# Fitting a Nanobody to a Loop on a Rhodanese Domain

The site on this rhodanese domain-containing protein posed a mixed chemical problem. It was mostly loop, with charged side chains and exposed backbone lying beside nonpolar proline, leucine and valine. A binder had to cover the greasy surfaces while leaving the polar groups with partners. All structures and binding effects described here were computed, not measured.

Target sequence: MSRIDRVLEAARRRYRRLAADQVPEAARRGAVLVDIRPQAQRAREGEVPGALVIERNVLEWRCDPTSDARLPQAVDDDVEWVILCSEGYTSSLAAASLLDLGLHRATDVVGGYRALAAGGVLAELGGAVGG

Starting nanobody, the first baseline: DVQLVESGGGLVQAGGSLRLSCAASGFTISNSVMYWGRQAPGKGREWVSGIQVKLGDTIYASSVKGRFTISRDNAKNTLYLQMNNLKPEDTALYYCAKGGKQKRSRNPLYAMDYWGQGTQVTVSS

Computed backbone of the complex, before any changes:
């Protein structure tokens, strides 16, 4: 087991990950979906309807309710942050970093964008913008 | 002292437009997250829109998305809400608010530190 795999396993033990098919219900209950993929990756793979695009390098400052750079959605420690990357690896490390800030409802998606696309879930997310 | 003064409300026919202003004093809005909220007669307060003033990120309630636009003029220390295609259900007292850095809240309205007096918007059918 590589060192990074050990860190990844430790991160994932700190919270419960969402399966791709759980994401539409999370969005309906008010979870904030966050796509941390770089622009080039989103251009190749596709967008996630209803997700905020926040690149990985600034994520913590945008989600921290005590930060001067916080998003309007970053209202307190109880926000459910659902982090997406392409395959569900770096998003687990990102979720753990948000947990370190006290954002106890931070989580990520098993299999990332690719699992959402493969499961046909993306179409269900398009309606969340209306709700 | 922090003060927020809303203006631009009035009576308008359904389908019409209004632009609300919120003049801020006692702080610089570009250092803040700013919000619009509203309260209809006999109903609870409802958040409408928010903006990270410096960075430009916005949020809209689903009931107003595509019809309302939040914006600002940092030089005038003023927040705006452009309201298009107004409906009778938009009738409310509209408030601007300054967001706090941390509040225990699950609703943007409860993350707010300071509120204006509000400006009345009435949409006739």

Numbering runs sequentially along each chain, not by an antibody scheme. Every mutation was in the binder, made on the baseline, meaning the best design so far.

## Round 1: Lys101 to His, Gln102 to Val, Ala111 to Trp

In CDR3, Lys101 formed a salt bridge with target Asp68 and, like Gln102, touched target Thr66. Ala111 lay against target Val75. Predicted affinity worsened sharply. No reliable pose emerged, so the lost charge and added bulk were only suspects.

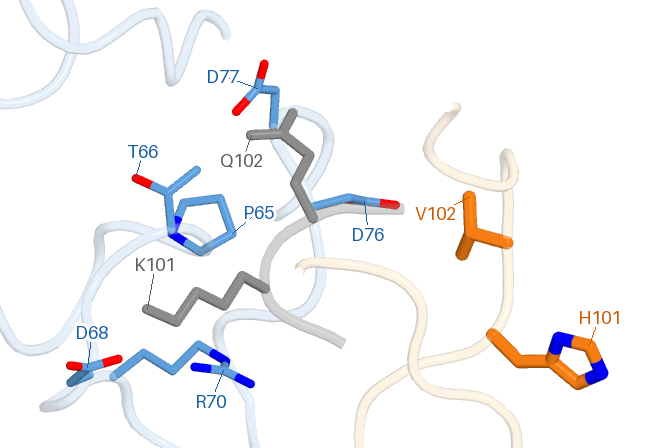
Lys101 to His and Gln102 to Val on the baseline pose near target Thr66 and Asp68, with old side chains gray, new ones orange and target residues blue. Each close-up shows one of several predicted models, with close polar atoms joined by dashes; the discussion ignores those that don't recur across predictions.

## Round 2: Gly50 to Pro, Ile59 to Arg, Ala111 to Ile

In CDR2, Gly50 grazed target Pro72 and Ile59 covered target Pro72 and Gln73. Ala111 met target Val75. The predicted outcome was a large loss of affinity, with no dependable structure to single out a cause.

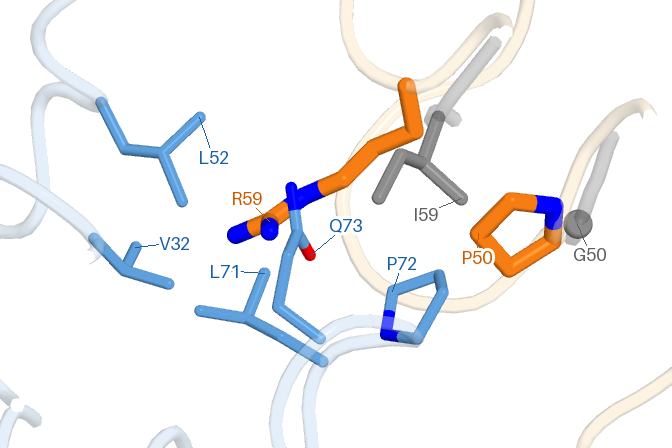
Ile59 to Arg and Gly50 to Pro on the baseline pose, near target Pro72 and Gln73.

## Round 3: Val33 to Gln, Arg106 to Lys

Val33 in CDR1 rested on target Arg70 and Pro72, while the backbone of Arg106 in CDR3 hydrogen-bonded to target Asp76. Judged against the baseline, the pair greatly diminished modelled binding. The pose was uncertain, but polar glutamine may have suited valine's packing site poorly.

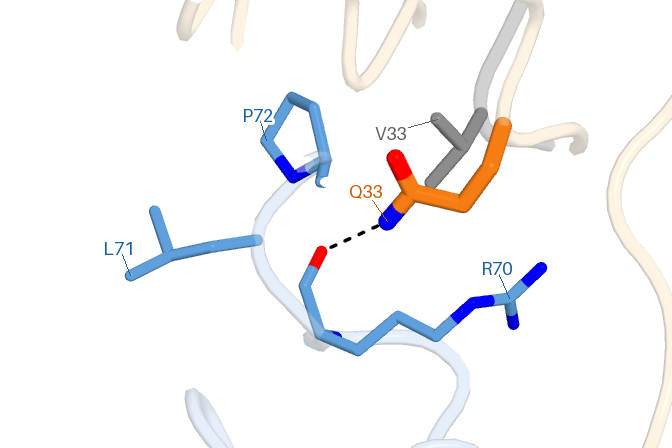
Val33 to Gln beside target Arg70, Leu71 and Pro72.

## Round 4: Gly100 to Ser

Gly100 in CDR3 hydrogen-bonded through its backbone to target Arg70. The mutation seemed to help predicted binding and entered the baseline.

Serine kept that bond, and Lys101 gained packing against target Asp68. Three contacts disappeared: hydrogen bonds from Gln52 to target Arg70 and from Ser105 to target Asp76, and Pro108's packing against target Val75. These changes did not explain the gain, though serine, being less flexible than glycine, may have steadied the loop.

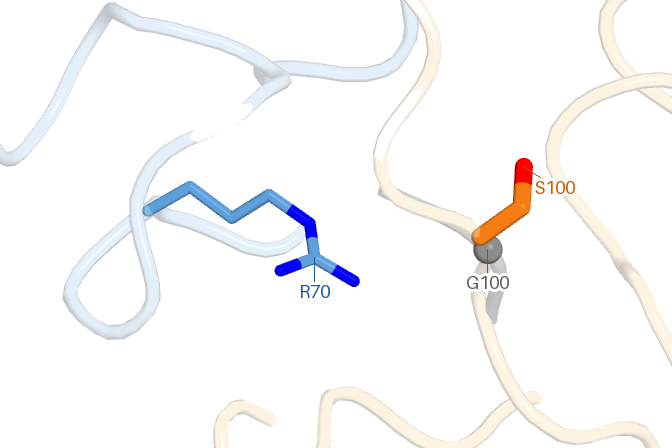
Gly100 to Ser beside target Arg70.

## Round 5: Ile59 to Gln, Gly99 to Tyr, Lys103 to Arg

Ile59 covered target Pro72 and Gln73, while the CDR3 backbone at Gly99 and Lys103 hydrogen-bonded to target Arg70 and Asp77, respectively. These mutations lowered computed affinity steeply and left no trustworthy pose. Tyrosine may not have fitted glycine's space, but it was not tested alone.

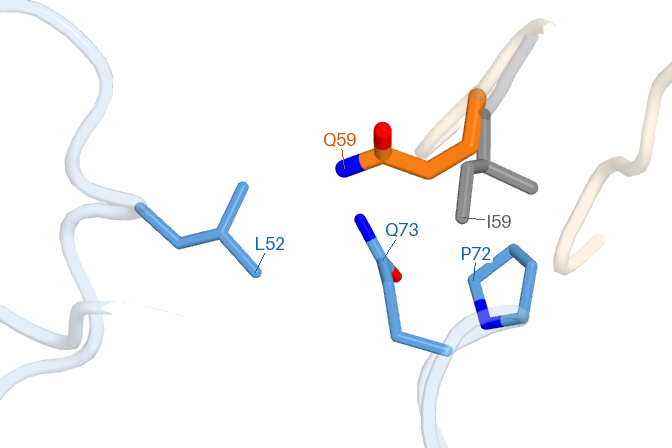
Ile59 to Gln on the baseline pose, near target Pro72 and Gln73.

## Round 6: Ser105 to Asn

Ser105 in CDR3 only brushed target Asp76 and Asp78. Predicted affinity was roughly maintained, and the baseline kept serine. Asparagine still just grazed Asp76, suggesting that neither side chain contributed much. Elsewhere, Ala111 lost its packing against target Val75.

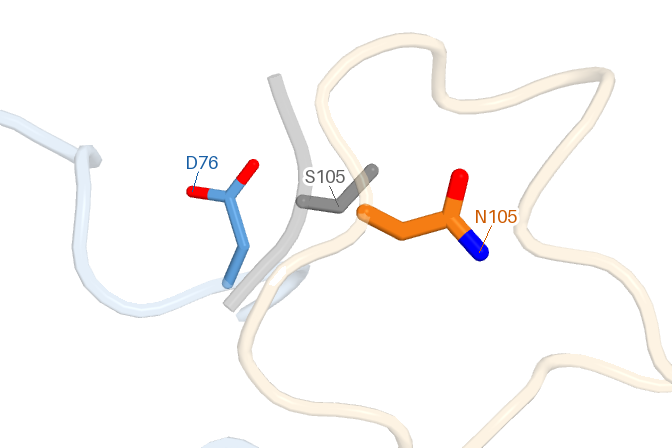
Ser105 to Asn beside target Asp76.

## Round 7: Val33 to Lys, Gln52 to Met

Val33 touched target Arg70 and Pro72. Gln52 in CDR2 also met that proline and hydrogen-bonded to the target's Asp68 backbone. The prediction was a large loss of affinity, without a settled pose. Burying lysine's charge or removing glutamine's amide could each have been costly.

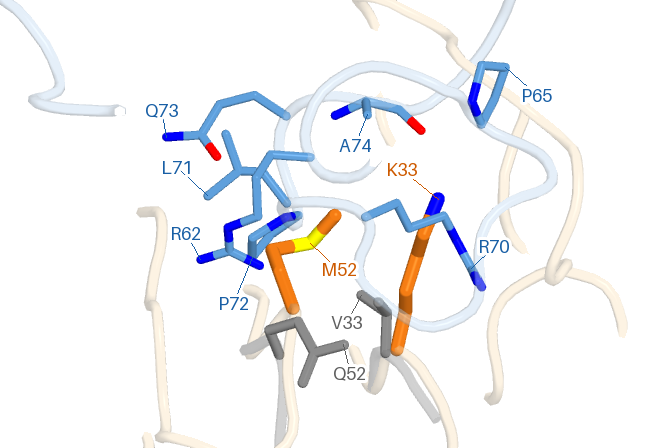
Gln52 to Met and Val33 to Lys on the baseline pose, near target Arg70 and Pro72.

## Round 8: Asp57 to Tyr, Ile59 to Leu

Asp57 in CDR2 formed a salt bridge with target Arg62 and touched target Leu71. Ile59 covered target Pro72 and Gln73. Against the baseline, the pair conferred improved predicted binding, and both were carried forward.

Tyr57 gave up the salt bridge and lay against target Ile54 and Leu71, while Leu59 kept isoleucine's partners. Binder Leu55, Arg104 and Pro108 gained packing against target Arg62, Asp76 and Val75, respectively, while Gln52 and Ala111 lost theirs. Covering a nonpolar patch with a ring plausibly outweighed the ion pair, although neither mutation was isolated.

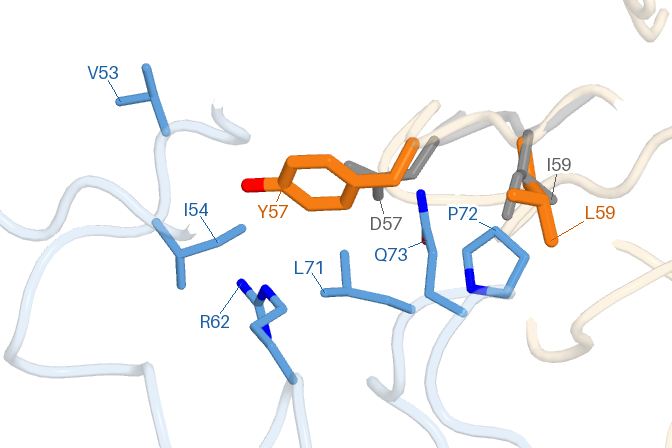
Asp57 to Tyr and Ile59 to Leu among target Ile54, Arg62, Leu71 and Pro72.

## Round 9: Leu55 to Phe

Leu55 in CDR2 leaned on target Arg62 and Ala69. The mutation seemed not to matter for predicted binding and was set aside. Phenylalanine kept both partners, and Gln52 gained packing against target Ala69. Either nonpolar side chain apparently sufficed.

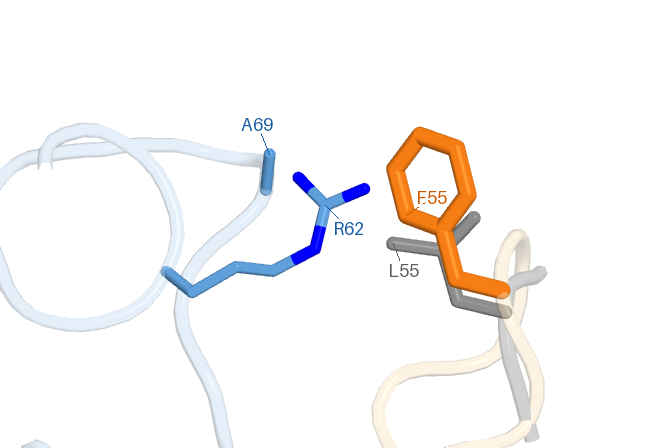
Leu55 to Phe beside target Arg62 and Ala69.

## Round 10: Ile51 to Val, Ser105 to Asp

Ile51 in CDR2 scarcely reached target Pro72, and Ser105 skimmed target Val75 and Asp76. Together, the mutations greatly lowered expected affinity. The binder could not be placed reliably, but the new aspartate may have been repelled by the target's Asp76, Asp77 and Asp78.

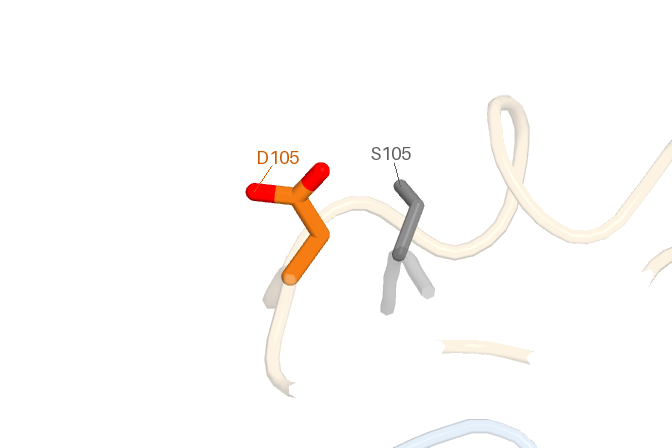
Ser105 to Asp on the baseline pose, with no target residue close enough to draw.

## Round 11: Lys101 to His, Arg106 to Tyr

Lys101 touched target Thr66 and paired with target Asp68, while Arg106 grazed target Val75 and Asp76. Computed affinity worsened greatly, leaving no credible pose. As in round 1, mostly neutral histidine may have forfeited the salt bridge, though other mutations accompanied it both times.

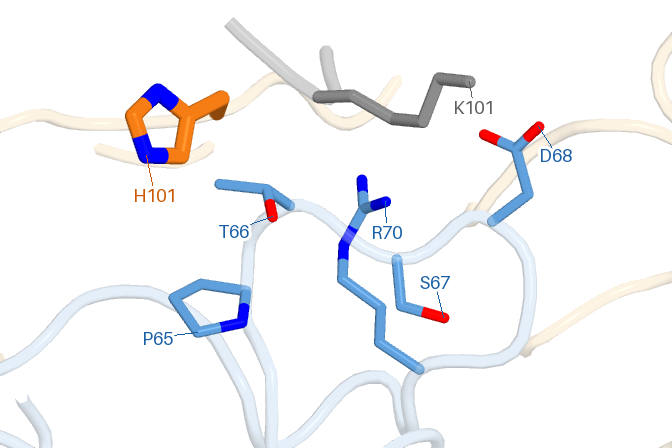
Lys101 to His near target Thr66, Asp68 and Arg70.

## Round 12: Leu55 to Met, Thr58 to Met

Leu55 touched target Arg62 and Ala69, and the CDR2 backbone at Thr58 hydrogen-bonded to target Gln73. The predicted outcome was a loss of affinity. Met58 preserved its backbone bond, but Met55 retained only target Arg62, so reduced packing was a possible cause.

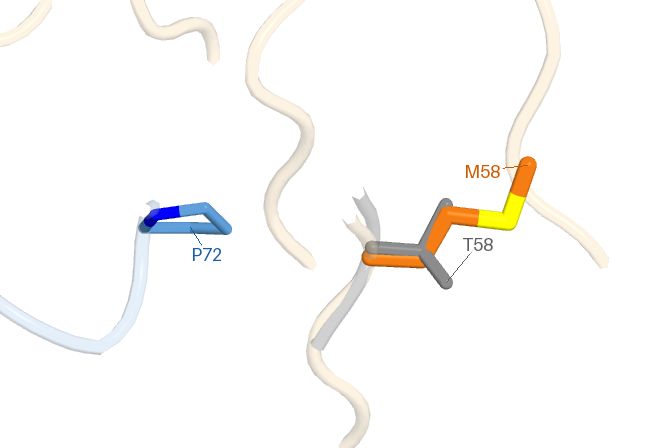
Thr58 to Met beside target Pro72.

## Round 13: Gln52 to Trp

Gln52 hydrogen-bonded to the target's Asp68 backbone. Judged against the baseline, this single mutation conferred much weaker predicted binding. No firm pose resulted. The bulky indole probably could not occupy the space of a slim amide.

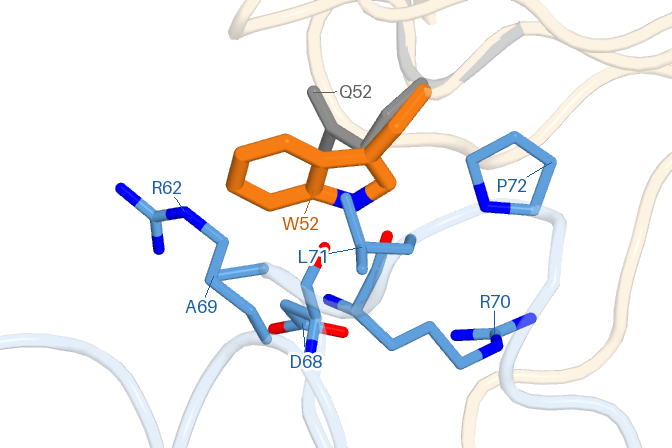
Gln52 to Trp on the baseline pose, near target Asp68, Ala69 and Arg70.

## Round 14: Leu55 to Val, Leu59 to Val, Arg106 to Glu

Leu55 met target Arg62 and Ala69, Leu59 met target Pro72 and Gln73, and Arg106 brushed target Val75 and Asp76. The trio seemed to hurt modelled binding badly. The pose was unresolved, but shorter side chains and a negative charge near target aspartates were both plausible liabilities.

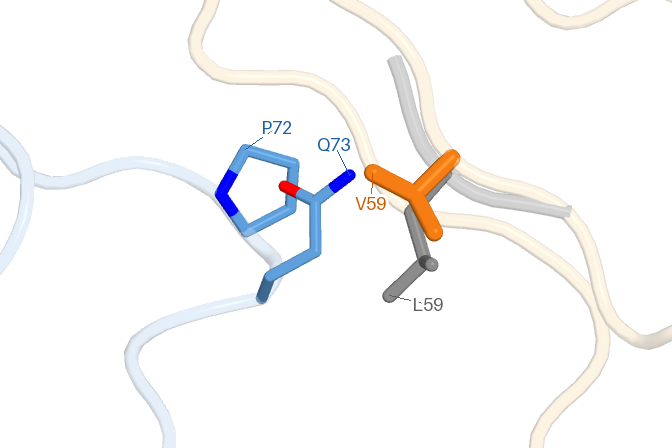
Leu59 to Val on the baseline pose, near target Pro72 and Gln73.

## Round 15: Tyr35 to Lys, Ile51 to Tyr

Tyr35 in CDR1 lay against target Pro72 and hydrogen-bonded to its backbone. Ile51 hardly touched that proline. These mutations sharply lowered predicted affinity and gave no convincing pose. Losing Tyr35's double role or crowding position 51 could have been responsible.

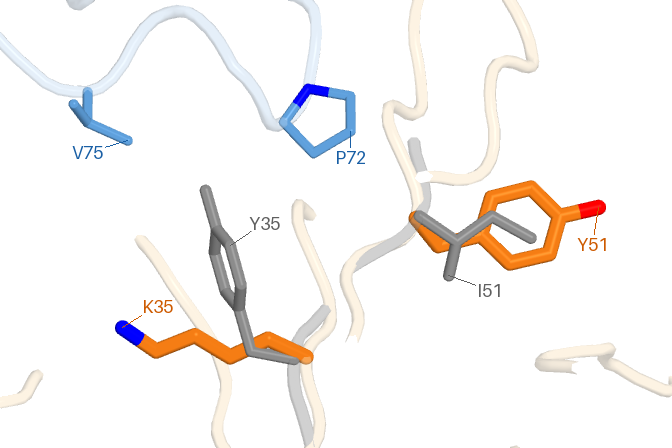
Tyr35 to Lys and Ile51 to Tyr on the baseline pose, near target Pro72 and Val75.

## Round 16: Gln52 to Asn, Leu59 to Ala

Gln52 bonded to the target's Asp68 backbone, and Leu59 covered target Pro72 and Gln73. Predicted affinity worsened.

Both replacements kept those partners, and new hydrogen bonds joined Asn52 to the target's Arg70 backbone and Tyr57 to target Arg62. However, Leu55 and Arg104 lost packing against target Arg62 and Asp76, respectively. The added bonds apparently did not compensate for thinner packing.

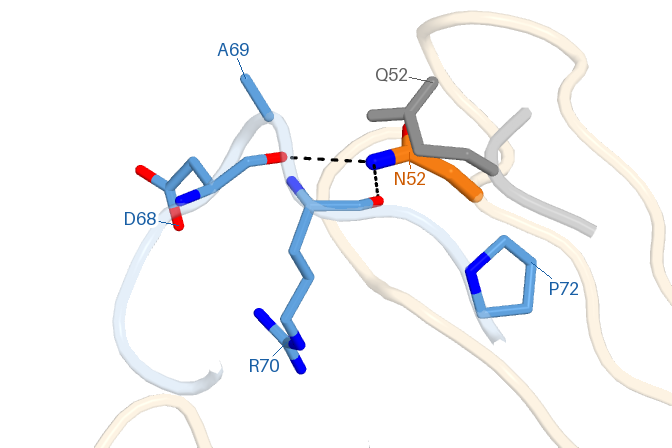
Gln52 to Asn near target Asp68, Ala69, Arg70 and Pro72.

## Round 17: Val53 to Thr, Leu55 to Phe, Ser105 to Ala

The binder's Val53 in CDR2 had no persistent target contact. Leu55 touched target Arg62 and Ala69, and Ser105 skimmed target Val75 and Asp76. The predicted outcome was a gain of affinity, and all three entered the baseline.

Contacts at these positions were unchanged, while Gln52 gained packing against target Ala69, as in round 9. Since Phe55 alone had been neutral, the gain probably involved Thr53, Ala105 or the combination, but the contacts did not explain it.

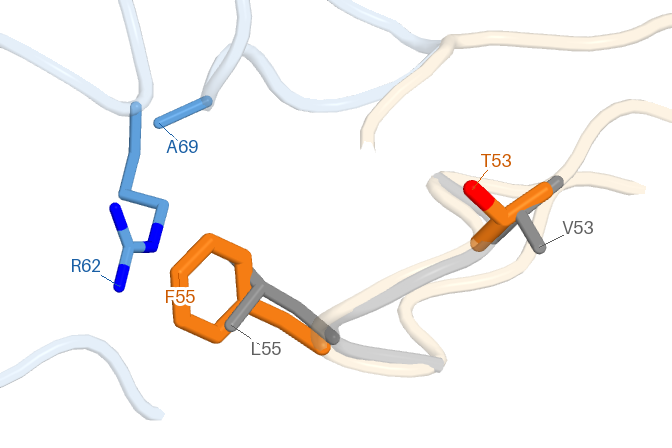
Leu55 to Phe and Val53 to Thr, with target Arg62 and Ala69.

## What the target asked of a binder

The round 17 design was the best overall, with predicted binding far better than the start. It carried Thr53, Phe55, Tyr57, Leu59, Ser100 and Ala105.

Final sequence: DVQLVESGGGLVQAGGSLRLSCAASGFTISNSVMYWGRQAPGKGREWVSGIQTKFGYTLYASSVKGRFTISRDNAKNTLYLQMNNLKPEDTALYYCAKGSKQKRARNPLYAMDYWGQGTQVTVSS

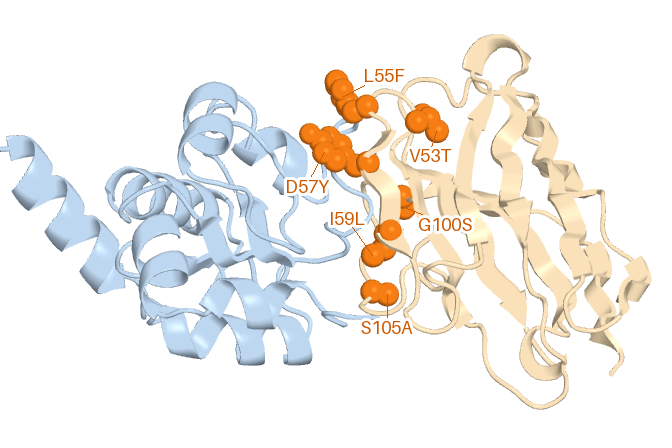
The final complex, with the target pale blue, the binder pale orange and side chains differing from the start as orange spheres.

The predictions favored substantial nonpolar side chains in CDR2: leucine or phenylalanine at 55 against target Arg62 and Ala69, and leucine at 59 over target Pro72 and Gln73. Between them, Tyr57 finally covered target Ile54, Arg62 and Leu71 and hydrogen-bonded to the target's Val53 backbone. Binder Val33 and Tyr35 also pressed against target Pro72, Arg104 against target Pro65 and Asp76, and Pro108 against target Val75.

The favored polar contacts were a slim amide at 52 for the target's Asp68 backbone, lysine at 101 for that aspartate's charge, and backbone bonds from Thr58 and Ser100 to target Gln73 and Arg70, respectively.

The clearest predicted liability was tryptophan at 52. On evidence from combined mutations only, the predictions also disfavored polar or charged residues at 33 and 59, shorter ones at 59, bulk at 99 and 111, replacement of Tyr35 or Lys101, and acidic residues at 105 and 106 near the target's aspartates.